The target is a CRM domain-containing protein from Pseudomonadota.

Target sequence: MTDTKLNTKEILELKARAHHLHPVVMVGQQGLTDAVIKETDAALTAHELIKVRVFGDDRAERIEICTALCEAVDAQLVQHIGKLLVLWRKNIEA

Starting nanobody (VHH), numbered sequentially along the chain: EVQLVESGGGLVQAGGSLRLFCAASGFTFSDYKFAWLRQAPGKRREWVAYINTVGNPRYADSVRDRFTISRDNAKNTVSLQMNSLKPEDTAIYFCAAIDRSNKIVRGDDSDVDHWGQGTQVTVSS

Structure prediction before any mutation:
């Protein structure tokens, strides 16, 4: 009876924790580069819950970047508000 | 039906190397993320290495820089290159599959969707 996805209570708790976070990764005009992916991976390893800012005026492009970033770093999208992403990734147990 | 079959396990002296393979069938390989977990006698199963759908790997601290996970989407295989083996690496090693839509949210084996039967690796001193 294992649930591998976050439930509503867990998501709300993460949103509350994220409310006061400042972005630690910026996705600029160059888009989703290897450097951004590596920086996001390192930030998730260090903090598990992070905020990312995606620059650009095209909403559809920002959504594509969000989807690609989450896939590349294997993160759960907790929240997408305007140009801000809240990402969660649990560190694997050793 | 999803099947994962491990091979390449065996007995090796400390400092030696082994390469494990996992042959996957019964599903669209590129829709899955893969992991190697291991279980030593009397211990809980622990994550060793993980590789996502785009080929980005993650490793447990205890094997970082010694083990390398890889996937070959053309051959539907996952491999684990294990170098500088230590007696503490002795365990049954399991290939694991995780649907791309599922994320690692617990950090334990409850995140795994499908398991292989395991292959024994024994490292002698």
């Amino acid at each position: 009876m294992t649930d591998t996805k976050l439930n509503t209570k867990e998501i709300l708790e993460l949103k509350a924790r994220a409310h006061h976070l400042h972005p630690v990764v910026m996705v600029g005009q160059q888009g989703l580069t290897d450097a951004v992916i590596k920086e996001t991976d390192a930030a998730l390893t260090a903090h598990e819950l992070i905020k990312v800012r995606v620059f650009g005026d095209d909403r559809a492009e920002r959504i594509e970047i969000c989807t690609a970033l989450c896939e590349a770093v294997d993160a759960q999208l907790v929240q997408h508000i305007g140009k801000l992403l809240v990402l969660w990734r649990k560190n694997i147990e050793a | 039906e999803v099947q994962l079959v491990e091979s390449g396990g065996g007995l090796v002296q400390a400092g030696g190397s082994l390469r494990l393979f996992c042959a996957a069938s019964g599903f669209t390989f590129s829709d899955y993320k893969f992991a190697w977990l291991r279980q030593a006698p009397g211990k809980r199963r622990e994550w060793v290495a993980y590789i996502n759908t785009v080929g980005n790997p993650r490793y447990a601290d205890s094997v970082r820089d010694r083990f390398t996970i890889s996937r070959d989407n053309a051959k539907n295989t996952v491999s684990l290159q294990m170098n500088s083996l230590k007696p503490e690496d002795t365990a049954i090693y399991f290939c694991a599959a995780i649907d791309r839509s599922n994320k690692i949210v617990r950090g334990d084996d409850s995140d795994v969707d499908h398991w292989g039967q395991g292959t024994q690796v024994t490292v002698s001193s």

Every structure and binding outcome here comes from computation, and nothing has been measured.

## Variant 1: R58->E

Binder R58, in CDR2, lies against the like-charged target R89 and hydrogen-bonds to the backbone of target K90. Reversing its charge is predicted to weaken binding greatly. The model finds no reliable pose, so there are no new contacts to read. The long basic side chain probably contributes more than its proximity to R89 costs. The starting design remains the current lead.

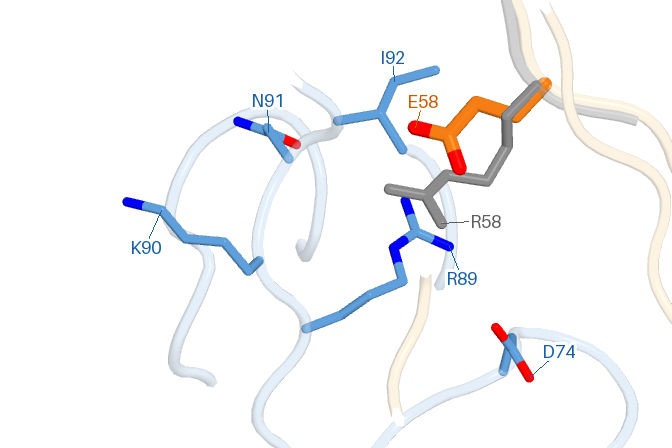
R58->E laid onto the earlier pose near target R89 and K90, with the old side chain gray, the new one orange and target residues blue. These views use one predicted model apiece and draw its polar contacts as dashes; the text counts only contacts that most of the models share.

## Variant 2: N52->H/R58->Y

Binder N52, also in CDR2, hydrogen-bonds to the backbone of target E71 and A72 and rests on D74, while binder R58 meets target R89 and K90. The pair of replacements is predicted to be highly damaging and is dropped. No dependable complex emerges. Rings may fit poorly at either site, but the effects cannot be separated.

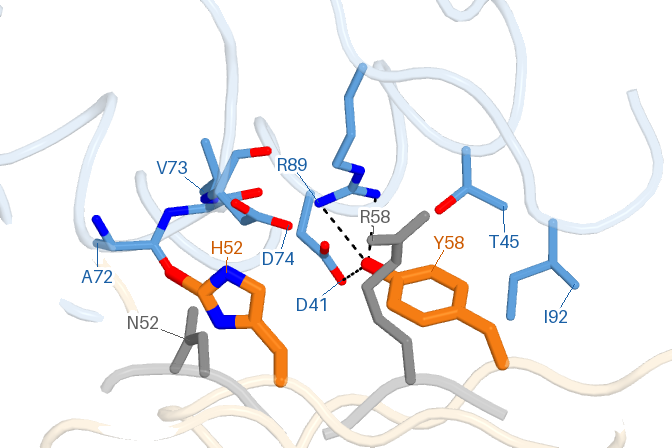
N52->H/R58->Y with target D41, T45, A72, V73, D74, R89 and I92.

## Variant 3: I104->Y

In CDR3, binder I104 only grazes target D74, K90 and I92. With tyrosine here, the nanobody is far less likely to bind, by the model, so isoleucine stays. The variant's placement is uncertain, and such light contacts do not explain the loss. There may be too little room for a ring, or isoleucine may help shape the loop.

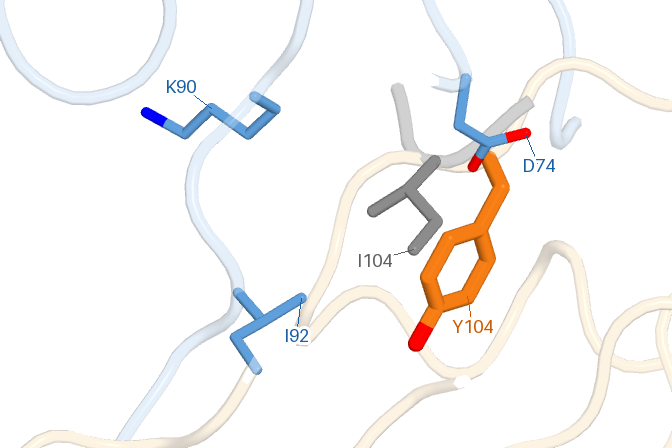
I104->Y superimposed on the earlier pose beside target D74, K90 and I92.

## Variant 4: G107->Q

Binder G107, in CDR3, has no side chain and scarcely reaches target K90. Glutamine is predicted to improve binding, and this variant becomes the current lead.

Q107 hydrogen-bonds to the backbone of target K90 and lies against K90 and I92, plausibly filling unused space along that loop. Elsewhere, binder A60 takes over from W47 against target I92, and binder N102 and V105 reach target K5 and Q76, respectively. Binder Y50 loses its hydrogen bond to target D74.

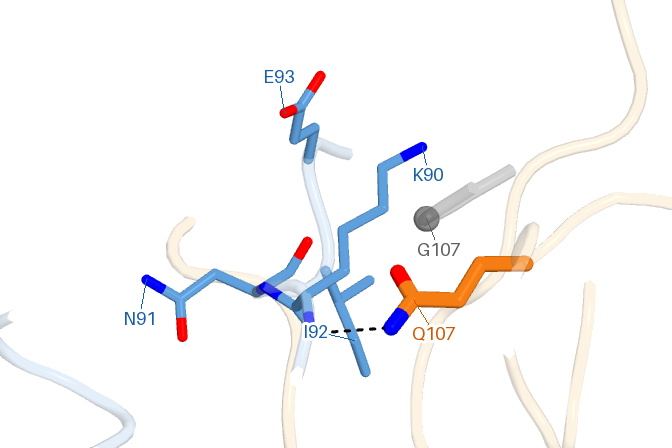
G107->Q beside the target loop from K90 to E93.

## Variant 5: N56->L/K103->V

Binder N56, in CDR2, hydrogen-bonds to the backbone of target A72. Binder K103, in CDR3, rests on target Q76 and bonds through its own backbone to target K5. Together the replacements are predicted to strengthen binding, and both join Q107 in the current lead.

L56 now sits against target D41 and V73, and V103 keeps the contact with Q76. Added nonpolar packing may outweigh the lost hydrogen bonds, which include those from binder T53 to target E71 and from binder N102 to target K5. Neither replacement can be credited alone.

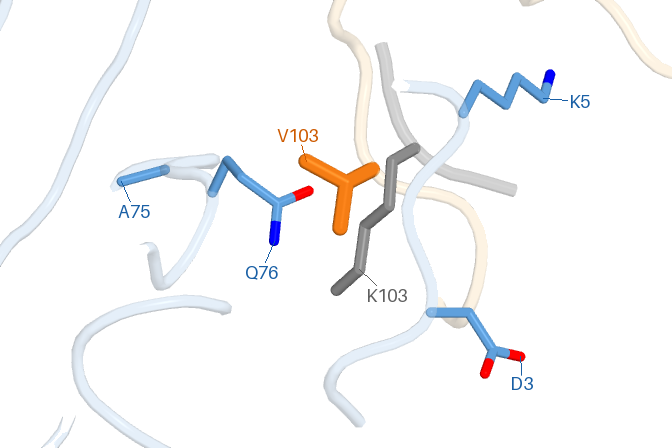
K103->V with target D3, K5, A75 and Q76.

## Variant 6: D111->K

Binder D111, in CDR3, forms a salt bridge with target K5. The lysine variant is predicted to bind much worse and is set aside. K111 makes no lasting contact with the target, and contacts shift as far away as CDR2. The likely cause is that an attractive charge pair has become a repulsive one.

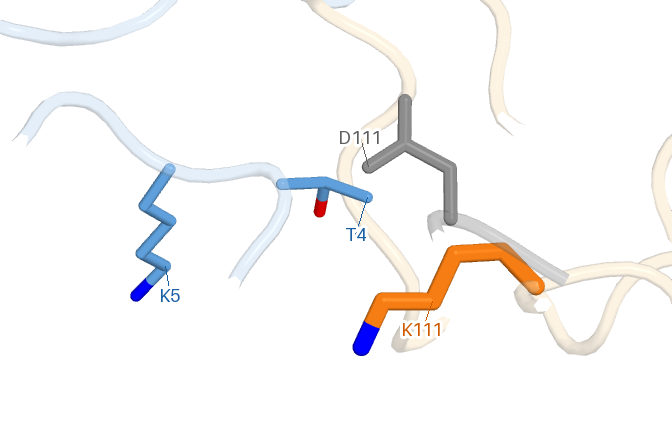
D111->K near target T4 and K5.

## Variant 7: S110->V

Binder S110, the adjacent CDR3 residue, hydrogen-bonds through its backbone to target K5. Valine is predicted to impair binding severely, so serine is kept. V110 has no stable hold on the target. Although valine has the same backbone groups, its branched, nonpolar side chain may favor a loop shape that turns them away from K5.

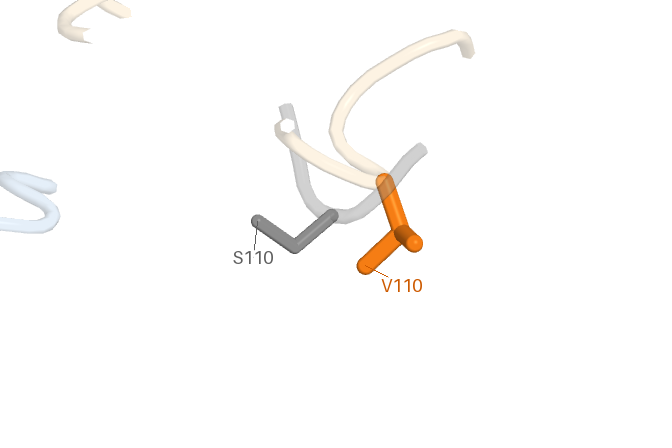
S110->V, with no target residue near enough to be drawn.

## Variant 8: L56->A/R106->I

Binder L56 covers target D41 and V73. Binder R106, in CDR3, forms a salt bridge with target E10, bonds to the backbone of target K5 and uses its own backbone to bond to target K90. By the model, this variant is much less likely to bind, and the current lead stands.

No convincing pose is found. Alanine offers less packing surface and isoleucine cannot pair with an acid, so either change could be responsible.

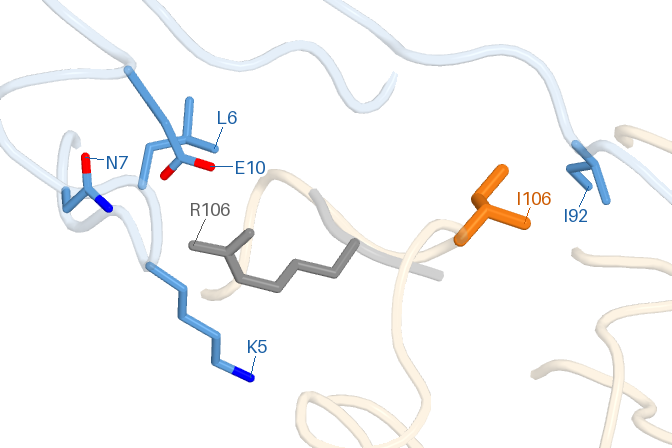
R106->I laid onto the earlier pose among target K5, L6, N7, E10 and I92.

## Variant 9: N52->F

In the current lead, binder N52 hydrogen-bonds to target D74 and the backbone of A72, where a helix ends. Phenylalanine is predicted to weaken binding sharply and is not retained. The model cannot place this variant with confidence. A large ring with no hydrogen-bonding group probably crowds a tight polar site, consistent with the earlier variant containing H52.

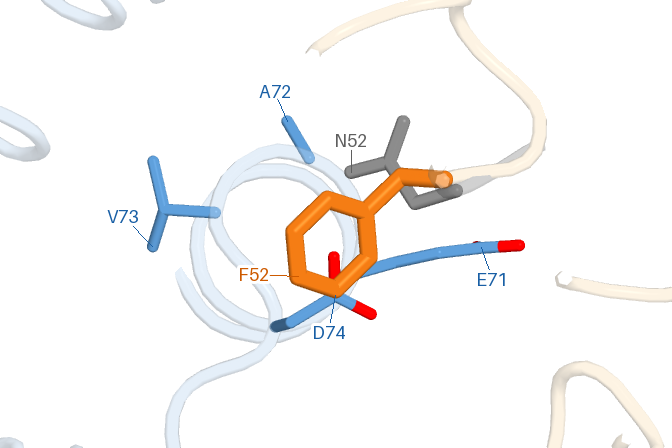
N52->F overlaid on the earlier pose at target E71, A72, V73 and D74.

## Variant 10: S101->R

Binder S101, in CDR3, has no persistent contact with the target. Arginine is predicted to be tolerated, with no clear gain, and the current lead keeps serine. R101 merely brushes target M1, T2 and D3. This end of the chain may be too mobile to offer a useful grip.

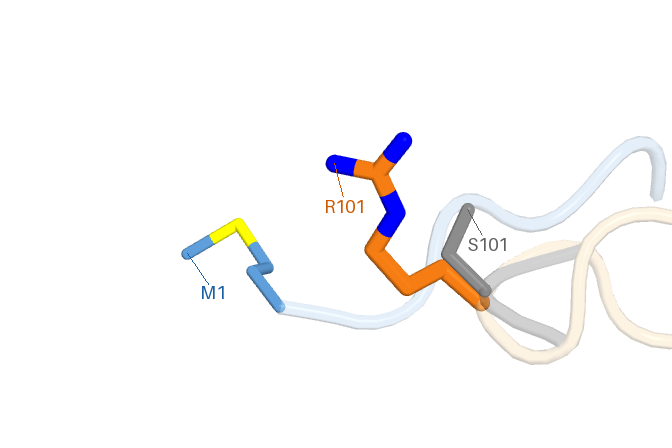
S101->R near target M1.

## Variant 11: R58->K

Binder R58 now lies along target R89 and hydrogen-bonds to N91 and the backbone of K90. With lysine, predicted binding is about the same, so arginine stays.

K58 still touches target R89, but trades the loop hydrogen bonds for a salt bridge with target D41 and a hydrogen bond to T45. The exchange appears roughly even. The nearby acid D41 also suggests why glutamate fares so poorly at this position.

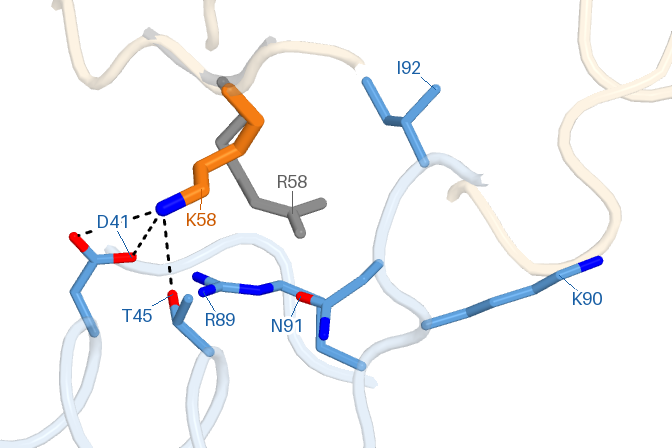
R58->K with target D41, T45 and R89 through I92.

## Variant 12: N52->T

Binder N52 rests on target D74, hydrogen-bonding to it and to the backbone of A72. Threonine is predicted to be advantageous and is carried into the current lead.

T52 keeps the bond to target A72 and also nestles against that residue. It gives up D74, which gains packing from binder K33 and a hydrogen bond from binder Y50, while binder R100 settles against target E71. A compact polar side chain seems to satisfy the helix end while leaving room for its neighbors.

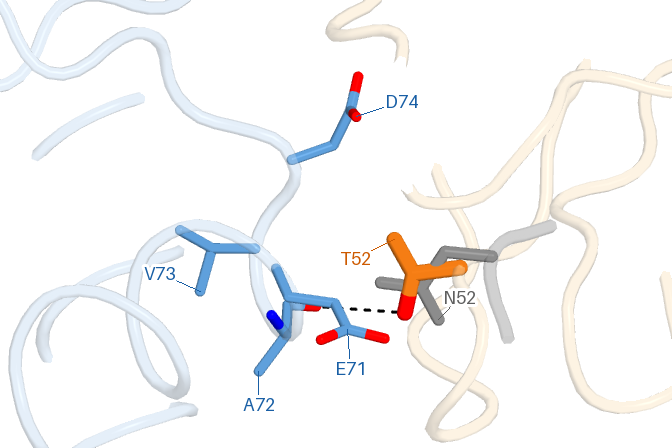
N52->T beside target E71, A72, V73 and D74.

## Variant 13: V103->H

Binder V103 now fits against target D74, A75 and Q76. The histidine variant is predicted to bind worse, leaving the current lead unchanged. H103 hydrogen-bonds to target Q76 and, through its backbone, to K5, but leaves D74 and A75. The bond from binder Y50 to target D74 also disappears. The new polar contacts apparently do not repay the loss of valine's close fit.

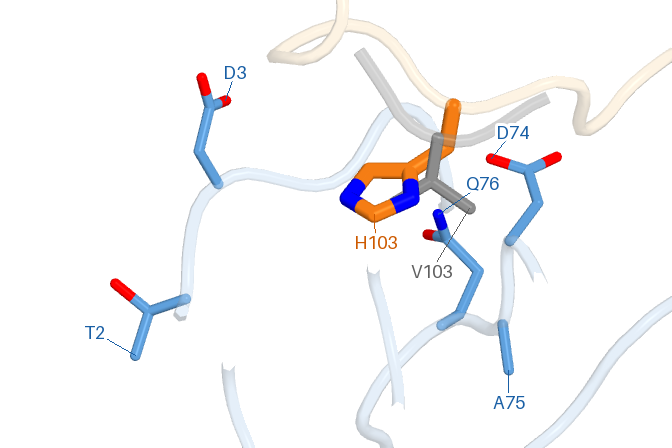
V103->H with target T2, D3, D74, A75 and Q76.

## Variant 14: V103->Q

Glutamine replaces the same binder valine over target D74, A75 and Q76. It is predicted to impair binding and is not adopted. Q103 makes the same contacts as histidine, while binder K33 loses its packing on target D74 and binder I104 loses its backbone bond to it. Again, valine's value may lie in keeping the binder seated around D74.

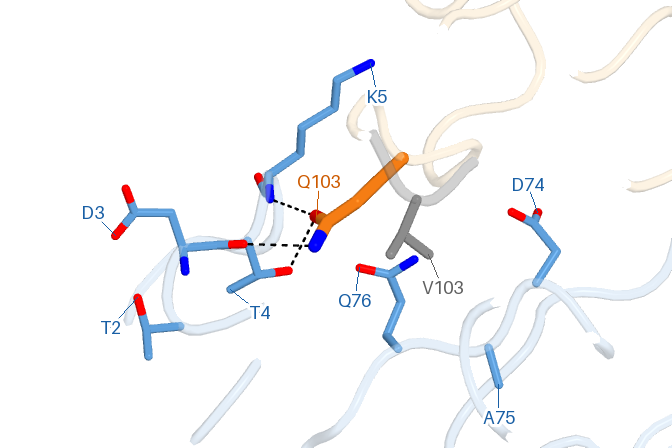
V103->Q with target T2 through K5 and D74 through Q76.

## Variant 15: V103->A/Q107->Y

Binder V103 spans target D74 to Q76, and binder Q107 touches target K90 and I92 while bonding to the K90 backbone. The combination is predicted to be damaging, so neither replacement is kept.

Y107 preserves those contacts and adds target N91. A103 bonds through its backbone to target K5 but loses valine's packing, and the binder's hold on D74 loosens again. This hints at alanine as the cause, though the pair does not isolate it.

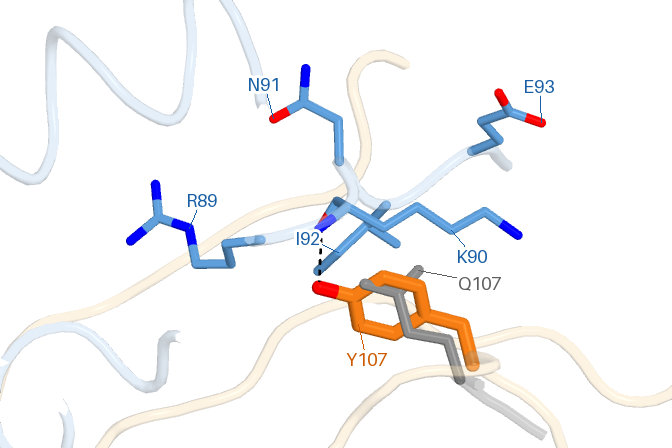
Q107->Y along target R89 through E93.

## Variant 16: V105->A/R106->Y

Binder V105, in CDR3, lies against target K5, L6 and W88, while binder R106 engages target K5, E10 and K90. Replacing both is predicted to weaken binding markedly, and the current lead is retained.

A105 makes a backbone bond to target D74, and Y106 lies against target T4, K5, L6 and Q76, hydrogen-bonding to the last. These new partners suggest a shifted loop. Losing valine's packing, the E10 salt bridge or both could account for the result.

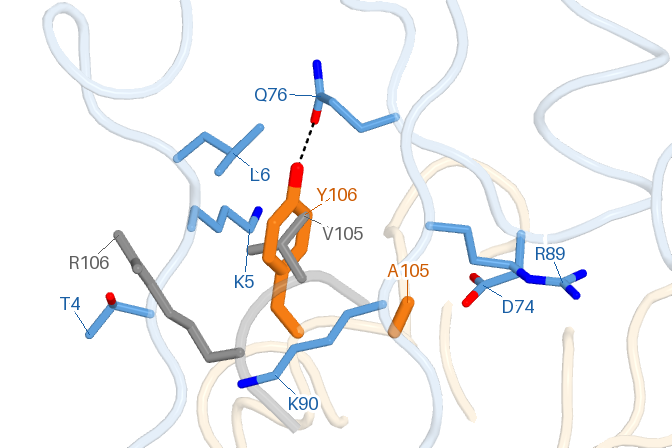
V105->A/R106->Y with target T4, K5, L6, D74, Q76, R89 and K90.

## Variant 17: Q107->F

Binder Q107 rests on target K90 and I92 and hydrogen-bonds to the K90 backbone. Phenylalanine makes the nanobody less likely to bind, by the model, so glutamine stays. F107 covers target K90, N91 and I92, but its ring cannot supply the hydrogen bond, and the backbone bond from binder R106 to K90 also goes. Extra surface seems a poor substitute for this polar anchoring.

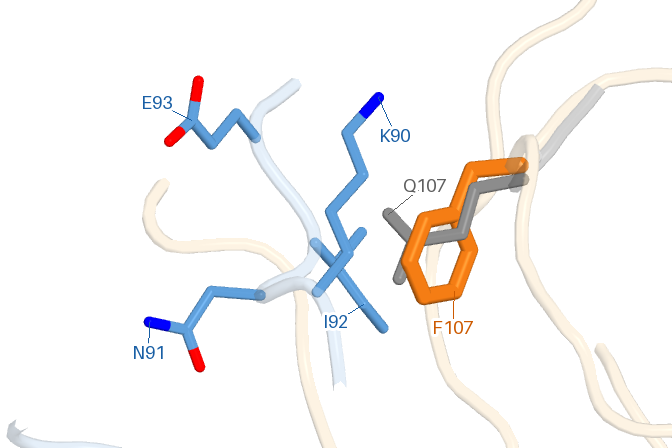
Q107->F beside target K90, N91, I92 and E93.

## The final design

The best design overall is variant 12, which carries N52->T/N56->L/K103->V/G107->Q and is predicted to bind far better than the start.

Final sequence: EVQLVESGGGLVQAGGSLRLFCAASGFTFSDYKFAWLRQAPGKRREWVAYITTVGLPRYADSVRDRFTISRDNAKNTVSLQMNSLKPEDTAIYFCAAIDRSNVIVRQDDSDVDHWGQGTQVTVSS

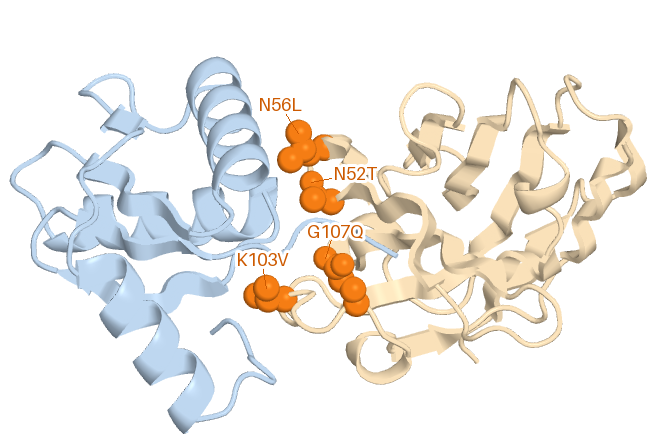
The whole final complex, with the target pale blue, the binder pale orange and the side chains that differ from the start as orange spheres.

## What this target wants

The predictions favor a binder that surrounds target D74, using K33 for a salt bridge and Y50 and the I104 backbone for hydrogen bonds. Nearby they prefer compact binder residues: polar threonine at 52 and nonpolar valine at 103. Leucine at 56 covers target D41 and V73, though its benefit is seen only together with V103.

Along target R89 to I92, the model favors arginine or lysine at binder position 58 and a side chain that both packs and hydrogen-bonds, glutamine, at 107. Near the target's N-terminus, it favors keeping binder V105 against L6 and W88, binder R106 paired with E10, and binder S110 and D111 on K5.

The predictions argue against reversing the binder's charges at 58 or 111, placing large rings at 52 or 104, and using valine at 110 or phenylalanine at 107. They also disfavor trading the close packing at 103 for extra hydrogen bonds.